Mutating a minibinder against a helix-turn-helix protein from Chitinophaga japonensis

The surface that the binder covers runs along the target's N-terminal helix, where hydrophobic side chains lie among positively charged ones, and reaches toward the nearby C-terminal tail. The binder, 68 residues long, lays two helices against it. All structures and binding outcomes here are computed, with no affinity measurements behind them.

Target sequence: MFIRLLFQMKQEERILKDFGKRLKAMREAKGWTQLDLAFPLKSSVSHVSKLENGHSEPGLLMLHRLAAILECTVPDLVKDA

Starting binder: SLKRMLETRLASLENQLDVAYEVAPITKELAKGVSPETGRALADEIREIIIEIKTMIAETEAKLAAVN

The predicted pose of the binder on its target:
């Protein structure tokens, strides 16, 4: 029970980290700085940085906004490898 | 397609196994601060999780081989 809870918490951390890596890769593929992404997102460089480093969980509406801005789909951002 | 679904499942299971291997050394550190009985129970928990994931990986690999 205790170790299974720890395992679940680590799985969640990996999910957010992988999302952040995909977000960063897509931003960099467009040649954008974090500010270039933050502006249309109506957010801050700090928030974009937290998302890319897996320190902030995007909500459903944020995922759709990111997909629209990056011209991709929500699955492109969250799909398991 | 069935092949693509199985490949996606295998990738997910391999990621879960990586996470389990991150937890194993943490379990060893936790065991240092508890009774031998509790330490053994913690080690058994992570071992069971790893076996569970490896079993599912093997089953998924077998299904992939059968798709050819």
């Amino acid at each position: 029970m205790f170790i299974r809870l720890l395992f679940q918490m680590k799985q969640e951390e990996r999910i957010l980290k992988d999302f952040g890596k995909r977000l960063k890769a897509m931003r960099e593929a467009k040649g954008w700085t974090q500010l270039d992404l933050a502006f249309p997102l109506k957010s801050s460089v700090s928030h974009v940085s937290k998302l890319e480093n897996g320190h902030s969980e995007p909500g459903l509406l944020m995922l759709h906004r990111l997909a629209a801005i990056l011209e991709c789909t929500v699955p492109d951002l969250v799909k398991d490898a | 397609s069935l092949k693509r679904m199985l490949e996606t499942r295998l990738a997910s299971l391999e990621n879960q196994l990586d996470v389990a291997y991150e937890v194993a050394p943490i379990t060893k550190e936790l065991a240092k601060g508890v009774s031998p009985e509790t330490g053994r129970a913690l080690a058994d928990e992570i071992r069971e999780i790893i076996i569970e994931i490896k079993t599912m990986i093997a089953e998924t690999e077998a299904k992939l081989a059968a798709v050819n």

Each design is made from the best design so far and compared with it. Mutations are always in the binder.

Design 1. Ile26, in the binder's first helix, packs against target Leu6. What does Ile26Trp do? Prediction: It is expected to reduce affinity, so the starting binder stays. No reliable bound arrangement emerges, perhaps because the broad indole ring does not fit beside Leu6.

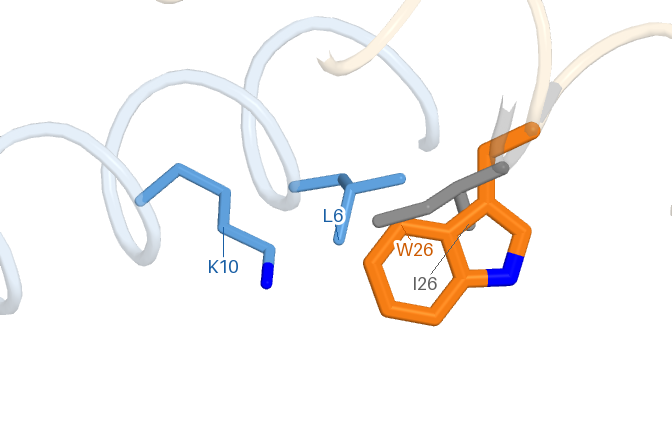
Ile26Trp near target Leu6 and Lys10, with the old side chain in gray, the new one in orange and target residues in blue. The close-ups each come from a single predicted structure, whose polar contacts are dashed; a bond that most other predictions lack is treated as absent in the text.

Design 2. Val23, one turn earlier, rests against target Leu6, Phe7 and Lys10. How does Val23Ala fare? Prediction: The predicted effect is strongly negative, and the complex can no longer be modelled with confidence. Alanine lacks valine's branching methyl groups and probably leaves a gap against this hydrophobic patch.

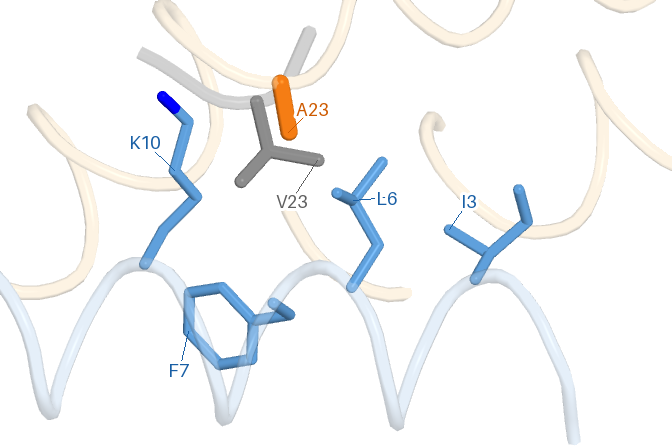
Val23Ala with target Ile3, Leu6, Phe7 and Lys10.

Design 3. Val19, also in the first helix, sits among target Phe7, Lys10, Gln11 and Arg14. What follows from Val19Tyr? Prediction: The mutation is predicted to weaken binding greatly, leaving the binder's placement uncertain. A site so closely surrounded likely has no room for an aromatic ring.

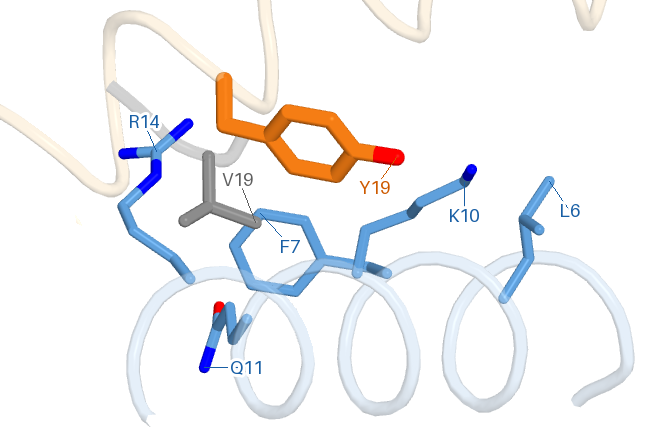
Val19Tyr with target Leu6, Phe7, Lys10, Gln11 and Arg14.

Design 4. Ala11 of the first helix only grazes the target's last residue, Ala81. What is the effect of Ala11Trp? Prediction: Expected affinity is essentially unchanged, and the mutation is not kept. Tryptophan finds no lasting contact with the target, so its extra surface apparently goes unused.

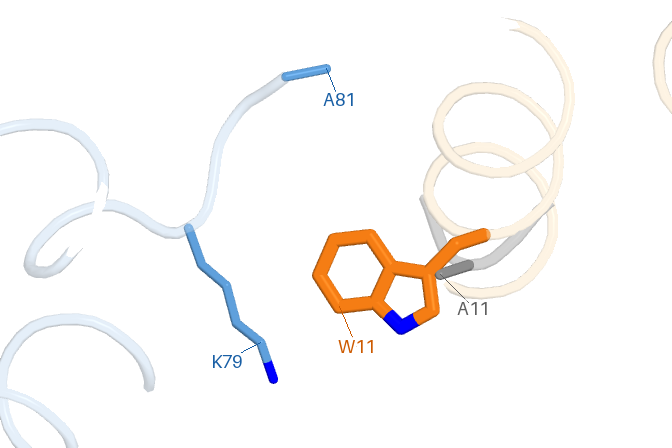
Ala11Trp near target Lys79 and Ala81.

Design 5. Binder Arg4, early in the first helix, lies close to another positive charge, target Lys79. Does Arg4Gln matter? Prediction: The predicted effect is neutral, and arginine stays. Glutamine removes the pairing of like charges but makes no steady contact itself. Any repulsion was probably mild at this edge of the interface.

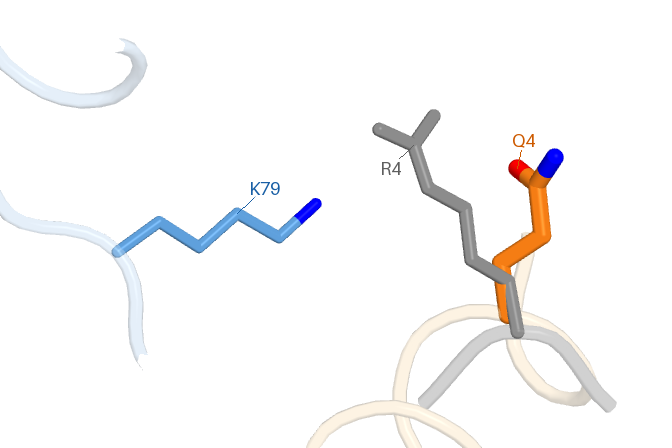
Arg4Gln near target Lys79.

Design 6. Leu42, in the binder's second helix, packs against target Ile3. What happens with Leu42Gln? Prediction: It is expected to enhance affinity, and this becomes the best design so far. Gln42 still packs against Ile3, while binder Thr8 now meets target Lys79. Binder Glu45 trades a hydrogen bond with the backbone of target Phe2 for one with that of Arg4, and binder Ile49 loses touch with Ile3. The benefit may come from this small reseating, with glutamine's methylene groups supplying enough packing at position 42.

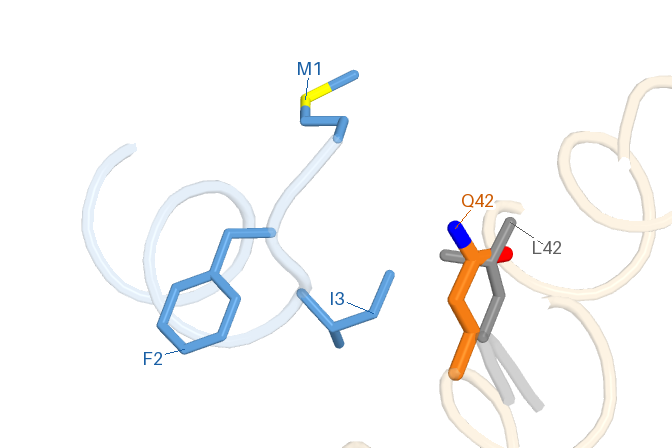
Leu42Gln with target Met1, Phe2 and Ile3.

Design 7. In the first helix, Glu14 has no steady target contact, and Gln16 just brushes target Phe7 and Gln11. What comes of Glu14Gln + Gln16Met? Prediction: The pair is predicted to strengthen binding, and both mutations are carried forward. Met16 packs against Phe7 and Gln11, while Gln14 stays clear of the target. Binder Ala11 and Ser12 now engage target Asp80, by packing and a hydrogen bond respectively, and binder Asp18 forms a salt bridge with target Arg14. A flexible, nonpolar methionine plausibly suits the phenyl ring, though its share cannot be separated from that of the lost negative charge.

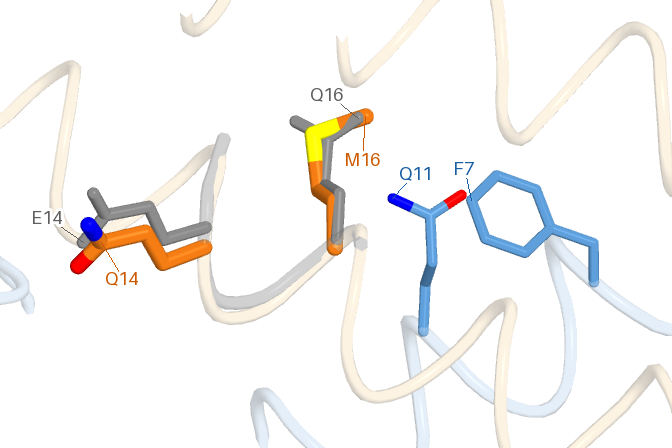
Gln16Met and Glu14Gln with target Phe7 and Gln11.

Design 8. Asn15 of the first helix now hydrogen-bonds to target Asp80, while Ala43 of the second has no lasting target contact. How does Asn15Ala + Ala43Leu compare? Prediction: The predicted effect is positive, making this the best design so far. Ala15 packs against target Arg14, and binder Ser12 adds packing against Asp80, although binder Asp18 loses its salt bridge. Leu43 stays off the target. Alanine favors helices and may allow a closer approach, while leucine could act within the binder; neither is tested alone.

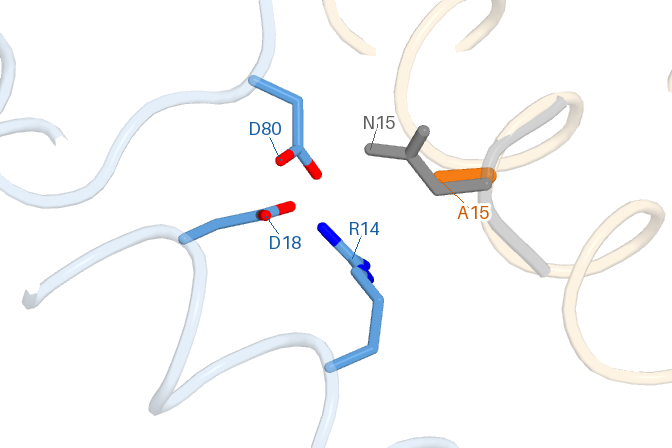
Asn15Ala with target Arg14, Asp18 and Asp80.

Design 9. In the second helix, Glu45 hydrogen-bonds to the backbone of target Met1, Ile3 and Arg4 and packs against Met1 and Ile3. Glu48 lightly touches target Arg4. What does Glu45Ile + Glu48Arg do? Prediction: A large reduction in affinity is expected, with no dependable model of the complex. A carboxylate suits the free backbone NH groups at the start of a helix, and isoleucine cannot accept their hydrogen bonds. Arg48 may also repel target Arg4, so either mutation could be responsible.

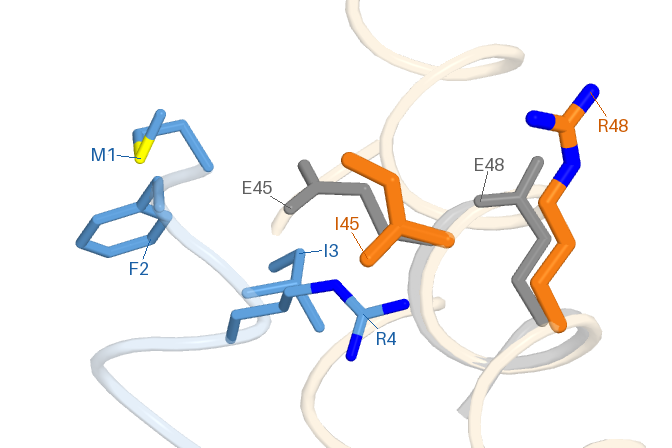
Glu45Ile and Glu48Arg, overlaid on the earlier design's pose, with target Met1, Phe2, Ile3 and Arg4.

Design 10. Ala20 of the first helix packs against target Phe7, and Glu52 of the second forms a salt bridge with target Arg4. What about Ala20Trp + Glu52Asp? Prediction: Together they are predicted to weaken binding sharply, and no convincing complex forms in the model. Tryptophan may crowd Phe7, while aspartate keeps the charge but may be too short to reach Arg4.

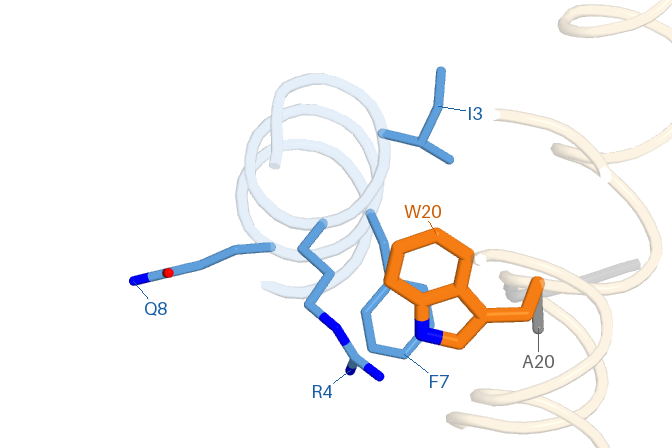
Ala20Trp, overlaid on the earlier design's pose, with target Ile3, Arg4, Phe7 and Gln8.

Design 11. Pro25 lies in the first helix without steadily touching the target. What does Pro25Glu bring? Prediction: Predicted binding stays about the same, so proline is retained. Glu25 makes no steady contact either. Binder Glu22 gains a salt bridge with target Lys10, but such pairs may be worth little when exposed to water.

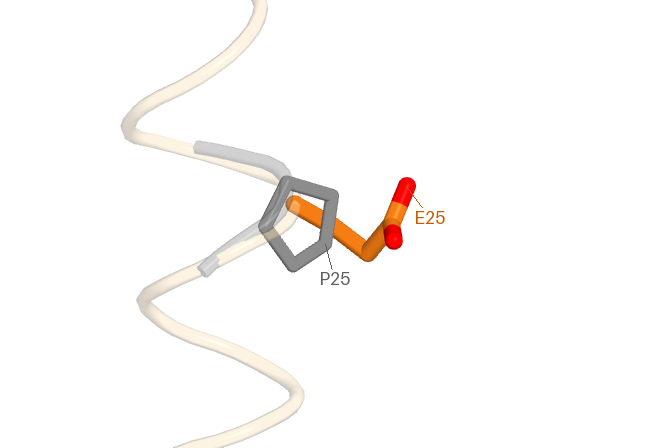
Pro25Glu, with no target residue close enough to be drawn.

Design 12. Val23 still packs against target Leu6, Phe7 and Lys10. What is the outcome of Val23Arg? Prediction: The predicted effect is strongly negative, and the binding geometry becomes uncertain. Arginine would put a long, charged side chain into a hydrophobic spot, next to the like charge of Lys10.

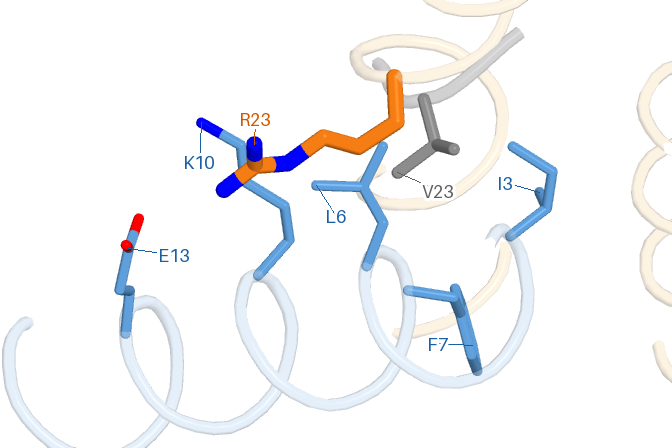
Val23Arg, overlaid on the earlier design's pose, with target Ile3, Leu6, Phe7, Lys10 and Glu13.

Design 13. At the same site against target Leu6, Phe7 and Lys10, how does the uncharged Val23Gln fare? Prediction: It is expected to reduce affinity greatly, again without a trustworthy placement. Charge alone therefore seems not to explain the arginine result. With alanine also considered, the site appears to need both valine's size and its nonpolar character.

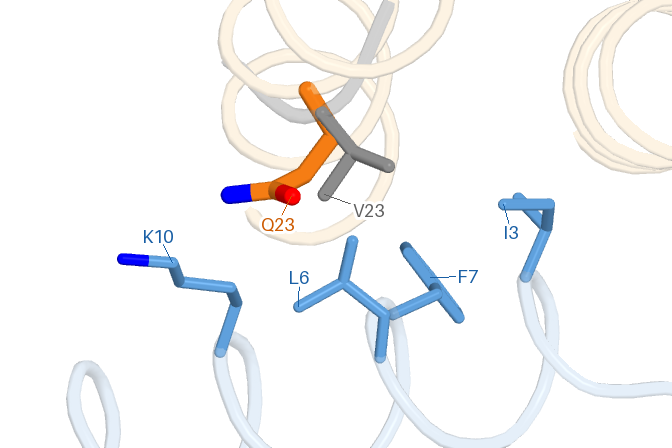
Val23Gln, overlaid on the earlier design's pose, with target Ile3, Leu6, Phe7 and Lys10.

Design 14. Met16 packs against target Phe7 and Gln11, and Glu45 holds the backbone at the start of the target's helix. What results from Met16Leu + Glu45Trp? Prediction: Binding is predicted to weaken severely, and the model settles on no reliable arrangement. As in design 9, losing the Glu45 carboxylate is a likely cause. Branched leucine may also fit less well than methionine, however, and position 45 is never changed alone.

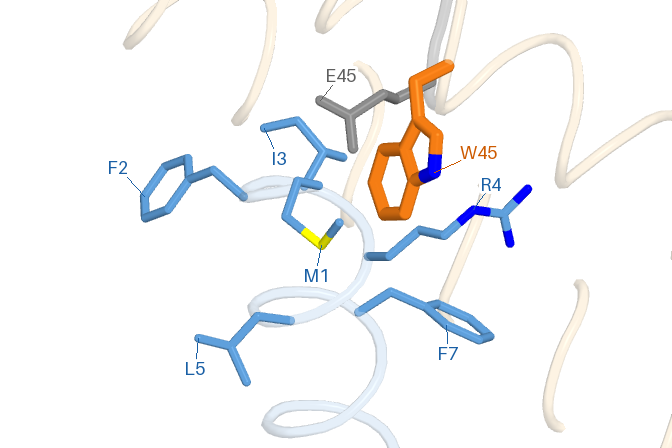
Glu45Trp, overlaid on the earlier design's pose, with target Met1, Phe2, Ile3, Arg4, Leu5 and Phe7.

Design 15. Ser12 hydrogen-bonds to and packs against target Asp80, while Ala15 rests on target Arg14. What does Ser12Leu + Ala15Lys do? Prediction: Expected affinity falls steeply, and the binder cannot be placed with confidence. Leucine removes the hydroxyl that suits Asp80, and lysine brings bulk and positive charge up to Arg14. Either could account for the loss.

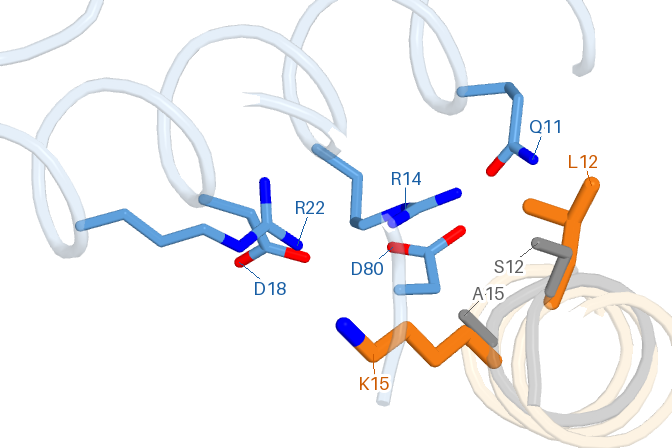
Ser12Leu and Ala15Lys, overlaid on the earlier design's pose, with target Gln11, Arg14, Asp18, Arg22 and Asp80.

Design 16. Val23 packs against target Leu6, Phe7 and Lys10, while Ile26 now only skims Leu6 and Lys10. How does Val23Thr + Ile26Leu turn out? Prediction: The predicted effect is negative and large. Thr23 keeps the packing against Leu6 and Phe7 but loses Lys10, and Leu26 makes the same faint contacts as isoleucine. These small shifts hardly explain so large a drop. Burying threonine's hydroxyl in place of a methyl may be costly, though Leu26 could contribute.

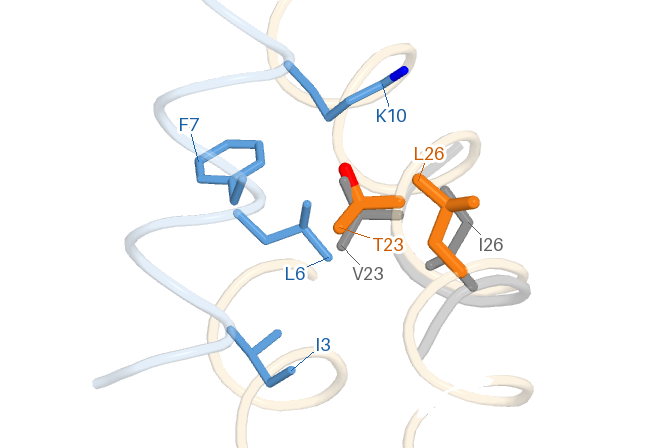
Val23Thr and Ile26Leu with target Ile3, Leu6, Phe7 and Lys10.

Design 17. Val19 sits among target Phe7, Lys10, Gln11 and Arg14, and Ile49 of the second helix packs against target Arg4 and Phe7. What is the effect of Val19Thr + Ile49Phe? Prediction: The pair is predicted to weaken binding greatly, and the modelled complex is unreliable. Both mutations border Phe7, one adding polarity and the other bulk, and either might spoil the fit around its ring.

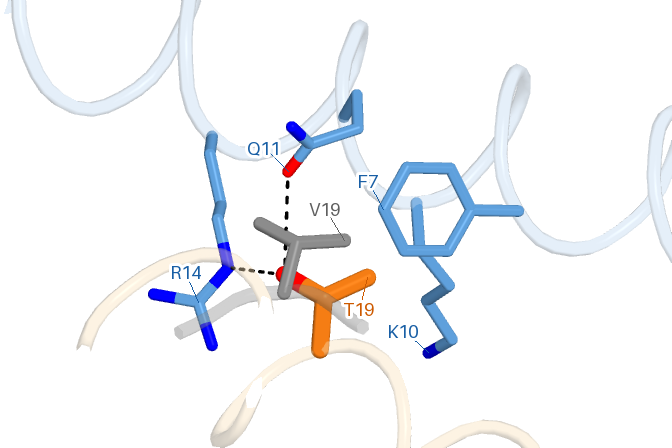
Val19Thr with target Phe7, Lys10, Gln11 and Arg14.

The best design overall is design 8, which carries Glu14Gln + Asn15Ala + Gln16Met + Leu42Gln + Ala43Leu. It is predicted to bind far more strongly than the starting binder, and its interface is modelled with confidence.

Final binder: SLKRMLETRLASLQAMLDVAYEVAPITKELAKGVSPETGRAQLDEIREIIIEIKTMIAETEAKLAAVN

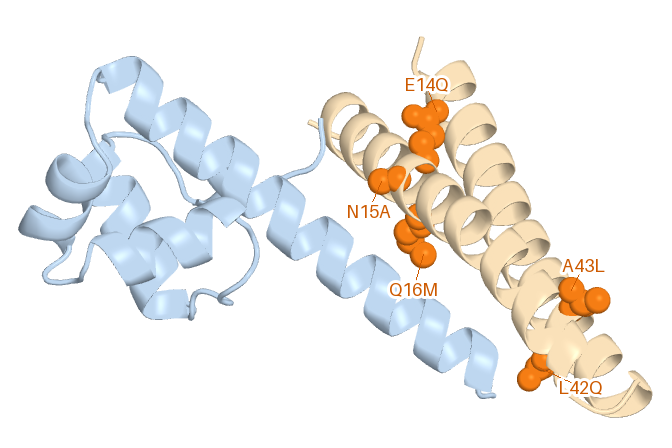
The whole final complex, with the target in pale blue, the binder in pale orange and side chains that differ from the start as orange spheres.

For this target, the predictions favor a close, nonpolar fit around its Phe7, supplied by binder Met16, Val19, Ala20, Val23, Ile49 and Ile53. The evidence is clearest at binder position 23, where valine is preferred to every smaller, polar or charged replacement tried. Target Ile3 is covered by binder Thr27, Gln42 and Ile46, with glutamine preferred to leucine at 42.

Around this core, the favored design has Glu45 against the backbone at the start of the target's helix, Glu52 paired with target Arg4, Ser12 bonded to target Asp80 and a small Ala15 against target Arg14. Support for these choices comes from paired mutations, so their individual importance is less certain.

The predictions argue against large aromatic residues at binder positions 19 and 26, and possibly at 20 and 49, as well as against losing the carboxylate at 45 or placing positive charge beside the target's arginines. The substitutions tried at peripheral positions 4, 11 and 25 make little predicted difference.